# Antibody edits against a bacterial SPOR domain-containing protein

The target, a bacterial SPOR domain-containing protein (residues unprefixed): MPDAVKSRYVIQLERPGERVDMEFVRALLGGTGVELDAEYGPVPVNPGLGRFVVRGFASPEARALAERIPGIKFFADARQQPVD

The starting antibody Fv (heavy chain H: and light chain L:, each numbered sequentially): VH: QVQLTESGPGLVAPSQSLSITCTVSGFSLSSVKLHWVRQPPGKGLEWLVVILEKGTAIYNSALKSRLSISKDNSKSQVFLKMNSLQTDDTAMYYCARQYPVMYWGQGTTLTVSS VL: DIELTQSPATLSVTPGDSVSLSCRASQSVSDDLHWYQQKSHESPRLLIKYEKTRVSGIPSRFSGSGSGTDFTLSINSVETEDFGMYFCQQEKKFPLTFGGGTKLEIK

Folding the sequences together gives this model.
Amino acid sequence: MPDAVKSRYVIQLERPGERVDMEFVRALLGGTGVELDAEYGPVPVNPGLGRFVVRGFASPEARALAERIPGIKFFADARQQPVD
Amino acid sequence: QVQLTESGPGLVAPSQSLSITCTVSGFSLSSVKLHWVRQPPGKGLEWLVVILEKGTAIYNSALKSRLSISKDNSKSQVFLKMNSLQTDDTAMYYCARQYPVMYWGQGTTLTVSS
Amino acid sequence: DIELTQSPATLSVTPGDSVSLSCRASQSVSDDLHWYQQKSHESPRLLIKYEKTRVSGIPSRFSGSGSGTDFTLSINSVETEDFGMYFCQQEKKFPLTFGGGTKLEIK
Repeated sequence: MPDAVKSRYVIQLERPGERVDMEFVRALLGGTGVELDAEYGPVPVNPGLGRFVVRGFASPEARALAERIPGIKFFADARQQPVD
Repeated sequence: QVQLTESGPGLVAPSQSLSITCTVSGFSLSSVKLHWVRQPPGKGLEWLVVILEKGTAIYNSALKSRLSISKDNSKSQVFLKMNSLQTDDTAMYYCARQYPVMYWGQGTTLTVSS
Repeated sequence: DIELTQSPATLSVTPGDSVSLSCRASQSVSDDLHWYQQKSHESPRLLIKYEKTRVSGIPSRFSGSGSGTDFTLSINSVETEDFGMYFCQQEKKFPLTFGGGTKLEIK
């Protein structure tokens, strides 16, 4: 059942010891339905902890699936008004 | 060296249950997604299930009532159980590691026949 | 579920011909689309990941194009070792799904 509404998020991943590039992030989130912003990131926040951020759009269902992946956290993107 | 080896009973009767095992080496199951995919003889590929890094499973909804997956990270093994077998469950069964893309085992044949 | 429709079902060609294989998705998969080759009695082999990225070791005669719902695998100057089945697969949304395949056979 497709969700009608997607919101924009900053998506933090914490993956110590991994080489985090956009291909890694796409594979990590594969199957969830998250739509990544290909022109943003991954931006290092704390490389010592393997912490990076990306941006993307997700339905509530896609977010719930993605948050089951170790080290994934979603934060609201300040520019997500109005909701798409 | 990355290896995935599927093993199972080969031949089972209809209505019985199946357990097949994927034994892996060269990587840790706790850091990857592990998929099961099947292919009936002469036909296309059907995705069955993935077990995520933390052990949560996502099943193909068409088969969810008959499938369960589990893993034992310390034994480097993933287990697929399928209940209520029918003759159209006859197929090659593959396990595949995703990290980041799929790497496939050689498969094991299951024949469901009286 | 995202349905992938491959066409044609069969391509009969002579070595040296160039061919295009089509994969159409029932809804957008962005570029989360992969192409596999499968020869008789073998497991699938990944050729192209994420719509256009050739996997290491895959000959340059293979290329991918398209986006969203319409995707093409191209093989320039088919070689005898290229005959077999070709499948597309989407990784956008669970359940992961495969196309029905295109058989590339010698004419």

All structures here are modeled, so every effect on binding is a prediction rather than a measurement.

## Step 1

H:Tyr99 in CDR-H3 hydrogen-bonds to Glu18 and rests against Phe24, while L:Phe94 in CDR-L3 meets Gly31 through ring and backbone. Does combining H:Y99K with L:F94S raise, lower or preserve predicted binding?

It lowers it sharply, leaving no reliable pose. Losing aromatic surface may be responsible, but neither edit can be blamed individually. The starting design remains the parent sequence.

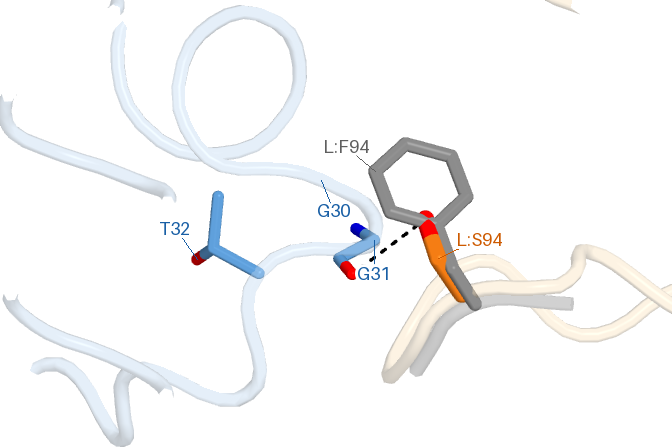
L:F94S beside Gly30, Gly31 and Thr32, with the old side chain gray, the new one orange and target residues blue. Throughout, dashed lines are the polar contacts of just the one model drawn; the description keeps to bonds found in a majority of the models.

## Step 2

L:Tyr50 in CDR-L2 lies against Arg26 and hydrogen-bonds to Ala27's backbone. Up, down or flat: where does L:Y50E send predicted binding?

Down, and the edit is dropped. The model cannot place the antibody confidently. Glutamate probably covers this helix poorly and may repel nearby Glu23.

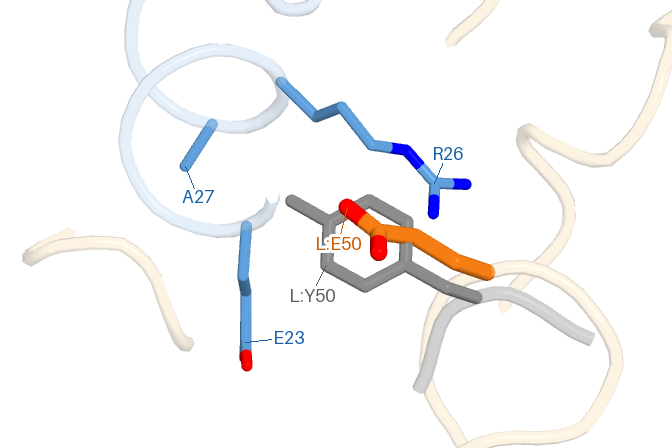
L:Y50E overlaid on the parent sequence's pose, near Glu23, Arg26 and Ala27.

## Step 3

H:Lys33 in CDR-H1 hydrogen-bonds to the backbone of Leu28. Is the H:K33I variant predicted to bind more strongly?

No, it appears to bind more weakly and is discarded. Its pose is uncertain, plausibly because isoleucine's side chain cannot donate that hydrogen bond.

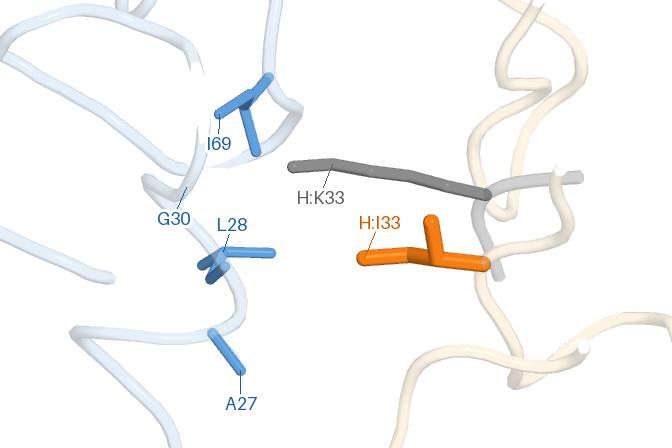
H:K33I with Ala27, Leu28, Gly30 and Ile69.

## Step 4

H:Thr56 in CDR-H2 touches Arg68, and H:Tyr99 engages Glu18 and Phe24. How does H:T56I with H:Y99N look for binding?

Unremarkable: predicted binding is about unchanged, and the parent sequence stays. H:Ile56 still touches Arg68, while H:Asn99 makes no lasting contact. H:Lys33 gains a hydrogen bond to Ala27's backbone, and H:Glu53 leaves Pro70. The tyrosine seems dispensable, although compensation could mask its loss.

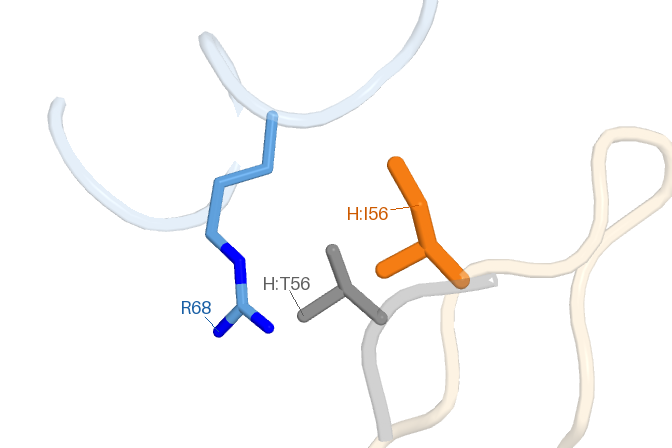
H:T56I beside Arg68.

## Step 5

L:Tyr50 contacts Arg26 and bonds to Ala27's backbone. Does L:Y50F raise, lower or preserve predicted binding?

It roughly preserves it and is not adopted. Phenylalanine lacks the hydrogen bond but lies against Glu23, Arg26 and Ala27. Together with step 2, this suggests the ring matters more than the hydroxyl.

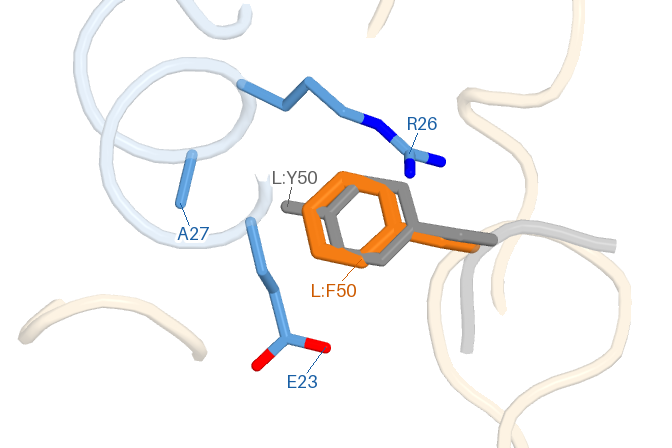
L:Y50F with Glu23, Arg26 and Ala27.

## Step 6

L:Phe94 covers Gly31 and shares a backbone hydrogen bond with it. Does predicted binding go up, down or stay flat with L:F94M?

Down, so phenylalanine stays. No dependable pose emerges. Methionine is also hydrophobic, but a flat ring probably fits better over glycine's exposed backbone.

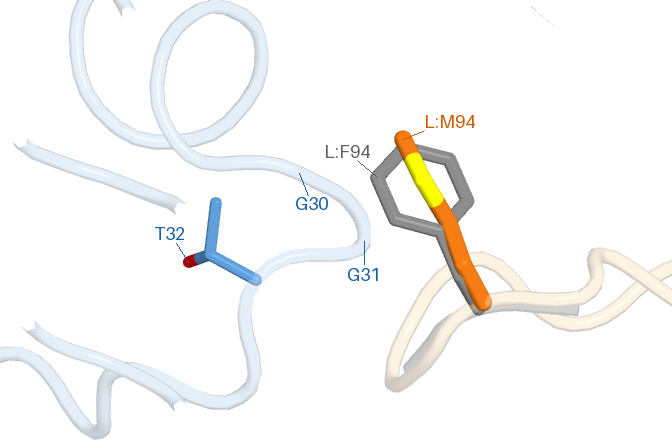
L:F94M near Gly30, Gly31 and Thr32.

## Step 7

L:Glu91 in CDR-L3 touches Gly30 and, like L:Phe94, bonds backbone to backbone with Gly31. Is L:E91D with L:F94M predicted to bind more strongly?

No, it appears weaker, and both edits are dropped. The pose is again unresolved. L:F94M alone already does this, so aspartate offers no evident rescue and its own effect is unclear.

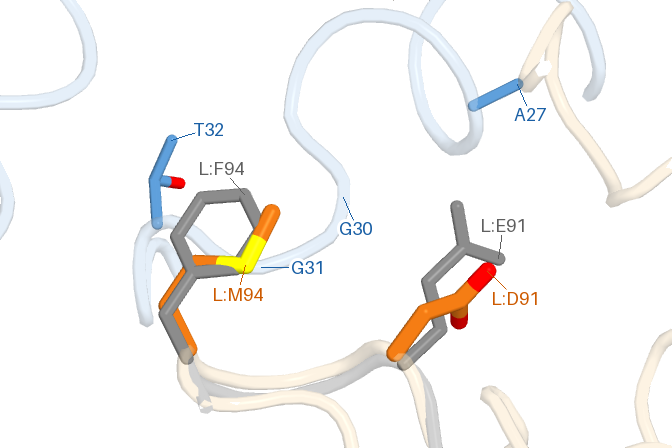
L:E91D and L:F94M overlaid on the parent sequence's pose, near Ala27, Gly30, Gly31 and Thr32.

## Step 8

H:Leu52 in CDR-H2 only grazes Arg68. How does H:L52G look for binding?

Very poor: predicted binding deteriorates greatly, and leucine is retained. The antibody finds no convincing placement. So faint a contact cannot explain this; glycine may loosen the loop.

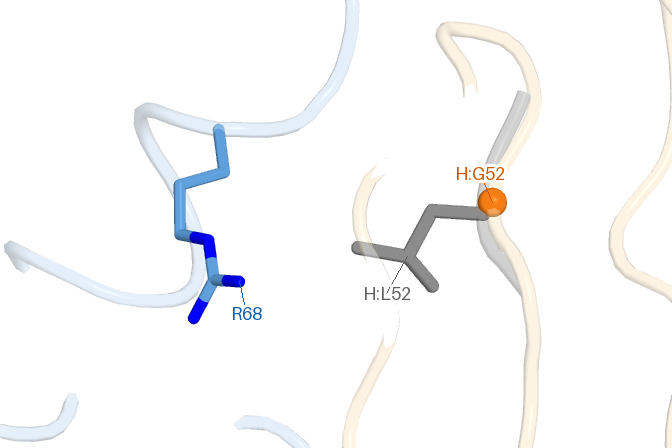
H:L52G overlaid on the parent sequence's pose, beside Arg68.

## Step 9

L:Lys92 in CDR-L3 lies against Glu35, forms a salt bridge with it and bonds backbone to backbone with Gly33. Does L:K92L raise, lower or preserve predicted binding?

It raises it, and this variant becomes the parent sequence. Leucine gives up Glu35 but rests on Gly33, with backbone hydrogen bonds to Gly31, Thr32 and Gly33. H:Gln98 gains a bond to Ala27's backbone and L:Phe94 reaches Leu65, while H:Thr56 leaves Arg68. Closer backbone pairing apparently outweighs the salt bridge.

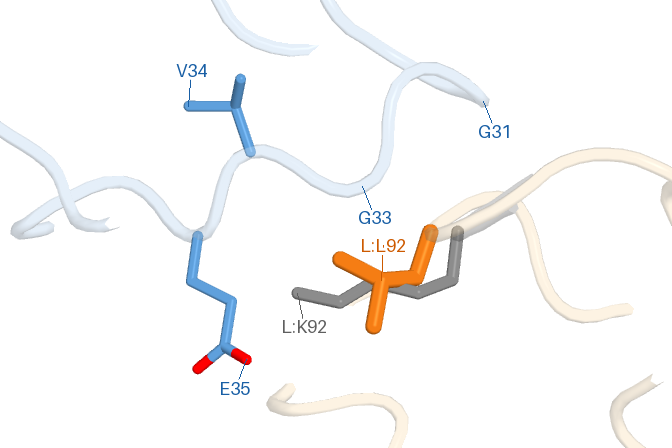
L:K92L with Gly31, Gly33, Val34 and Glu35.

## Step 10

L:Phe94 now touches Leu65 as well as Gly31, keeping its backbone bond. Up, down or flat: what is predicted for L:F94D?

Far down, and the edit is rejected. The model settles on no clear pose. Aspartate likely puts a poorly solvated charge where the ring covers nonpolar surface.

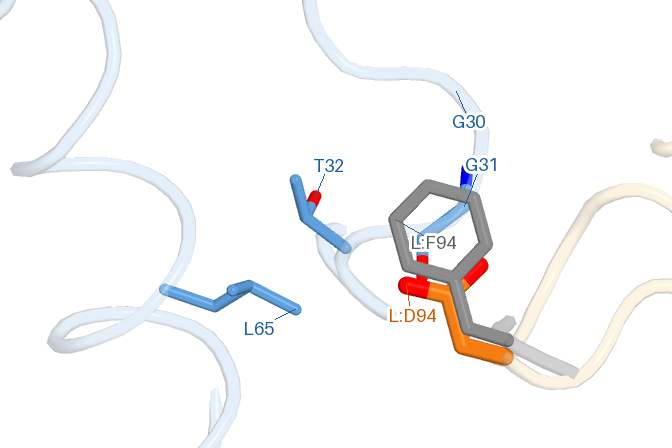
L:F94D overlaid on the parent sequence's pose, near Gly30, Gly31, Thr32 and Leu65.

## Step 11

H:Glu53 in CDR-H2 sits against Pro70. Is H:E53Q predicted to bind more strongly?

No, it appears much weaker, so glutamate stays. The pose becomes unreliable. The Pro70 contact does not explain this, since glutamine is similarly shaped; attraction to nearby Arg15 might contribute.

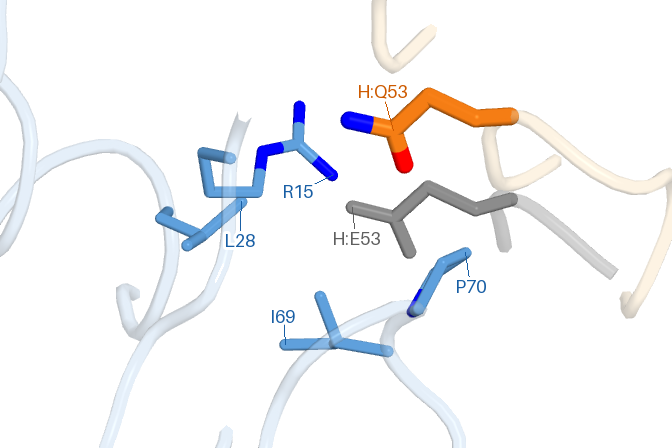
H:E53Q with Arg15, Leu28, Ile69 and Pro70.

## Step 12

H:Lys54 in CDR-H2 also rests against Pro70. How does H:K54D look for binding?

Promising: predicted binding improves, and the edit joins the parent sequence. Aspartate lies against Arg68 and forms a salt bridge with it. H:Thr56 regains Arg68, while L:Phe94 loses Leu65. Reversing the charge probably turns repulsion from the arginine into attraction.

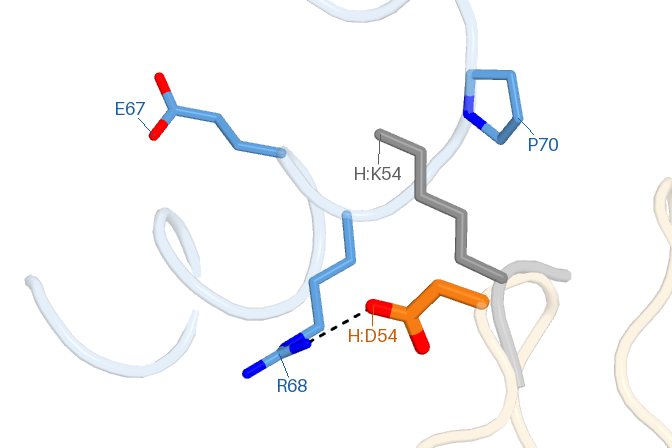
H:K54D near Glu67, Arg68 and Pro70.

## Step 13

H:Val32 in CDR-H1 has no persistent target contact, and H:Ile58 in CDR-H2 touches Leu65. Does H:V32Y with H:I58V raise, lower or preserve predicted binding?

It raises it, and both edits are carried forward. H:Tyr32 brushes Arg15, Glu18 and Phe24, while H:Val58 loses steady contact. L:Phe94 regains Leu65, L:Lys49 settles against Glu23, and L:Asp32 forms a salt bridge with Arg26. The antibody may sit better overall, but neither edit can be credited alone.

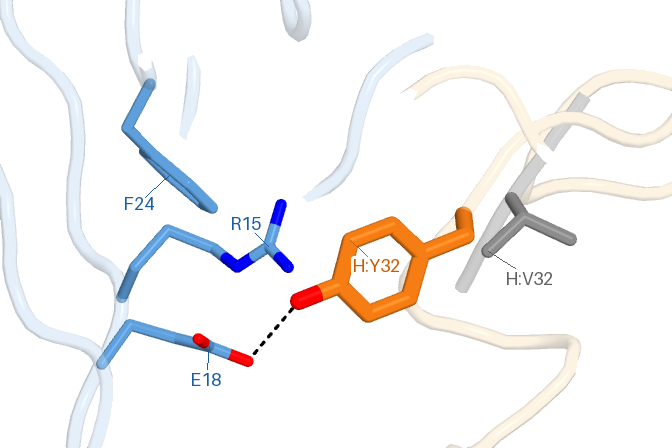
H:V32Y with Arg15, Glu18 and Phe24.

## Step 14

H:Lys33 still hydrogen-bonds to Leu28's backbone. Is predicted binding up, down or flat with H:K33P?

Steeply down, and the parent sequence is unchanged. No trustworthy pose remains. Like isoleucine, proline cannot supply the bond, and it may also distort the antibody's backbone.

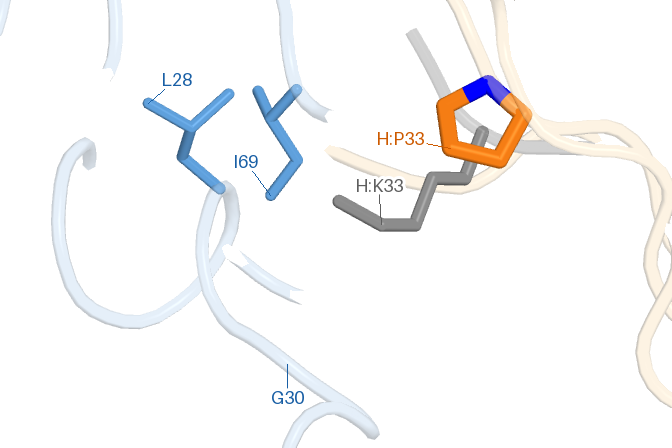
H:K33P near Leu28, Gly30 and Ile69.

## Step 15

L:Glu91 touches Gly30 and bonds to Gly31 through its backbone. Is L:E91S predicted to bind more strongly?

Yes, it appears stronger and is kept. Serine retains the Gly31 bond, though the Gly30 contact and L:Asp32's salt bridge with Arg26 disappear. The contacts do not explain the gain; a small, neutral residue may be easier to bury here.

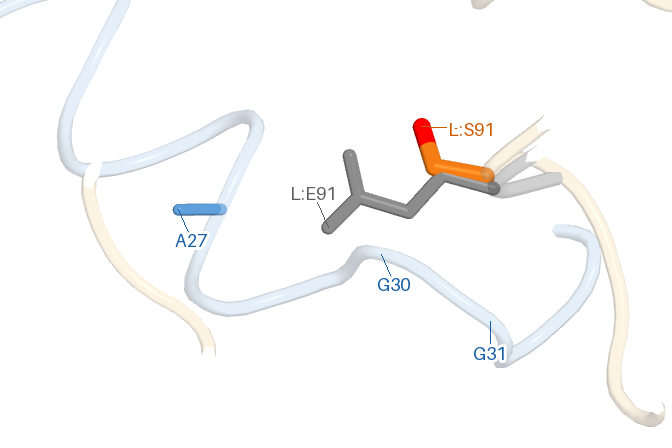
L:E91S with Ala27, Gly30 and Gly31.

## What the target wants

The best design carries H:V32Y, H:K54D, H:I58V, L:E91S and L:K92L, and is predicted to bind far better than the start, with a confidently modeled interface.

Its sequence is: VH: QVQLTESGPGLVAPSQSLSITCTVSGFSLSSYKLHWVRQPPGKGLEWLVVILEDGTAVYNSALKSRLSISKDNSKSQVFLKMNSLQTDDTAMYYCARQYPVMYWGQGTTLTVSS VL: DIELTQSPATLSVTPGDSVSLSCRASQSVSDDLHWYQQKSHESPRLLIKYEKTRVSGIPSRFSGSGSGTDFTLSINSVETEDFGMYFCQQSLKFPLTFGGGTKLEIK

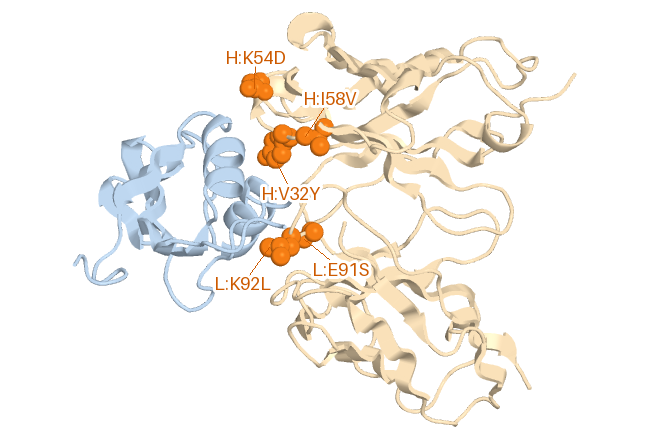
The final complex, with the target pale blue, the antibody pale orange and changed side chains as orange spheres.

The predictions favor backbone pairing along the Gly31–Gly33 loop, supported by small, neutral L:Ser91, hydrophobic L:Leu92 and aromatic L:Phe94. The preceding helix suits hydrogen-bond donors: H:Lys33 for Leu28's backbone, and H:Gln98 for Ala27 and Gly30. It also accommodates rings, with tyrosine or phenylalanine at L:50 against Arg26, and H:Tyr32 against Phe24 while bonding to Glu18. H:Tyr99 covers this helix too, but seems more replaceable.

Complementary charges surround these contacts: H:Asp54 pairs with Arg68, L:Asp31 with Arg26, and L:Lys49 with Glu23. A salt bridge to Glu35 appears unnecessary.

The predictions argue against removing the rings at L:50 or L:94, replacing H:Lys33 with a nonpolar residue, shrinking H:Leu52 to glycine, or neutralizing H:Glu53 beside Pro70.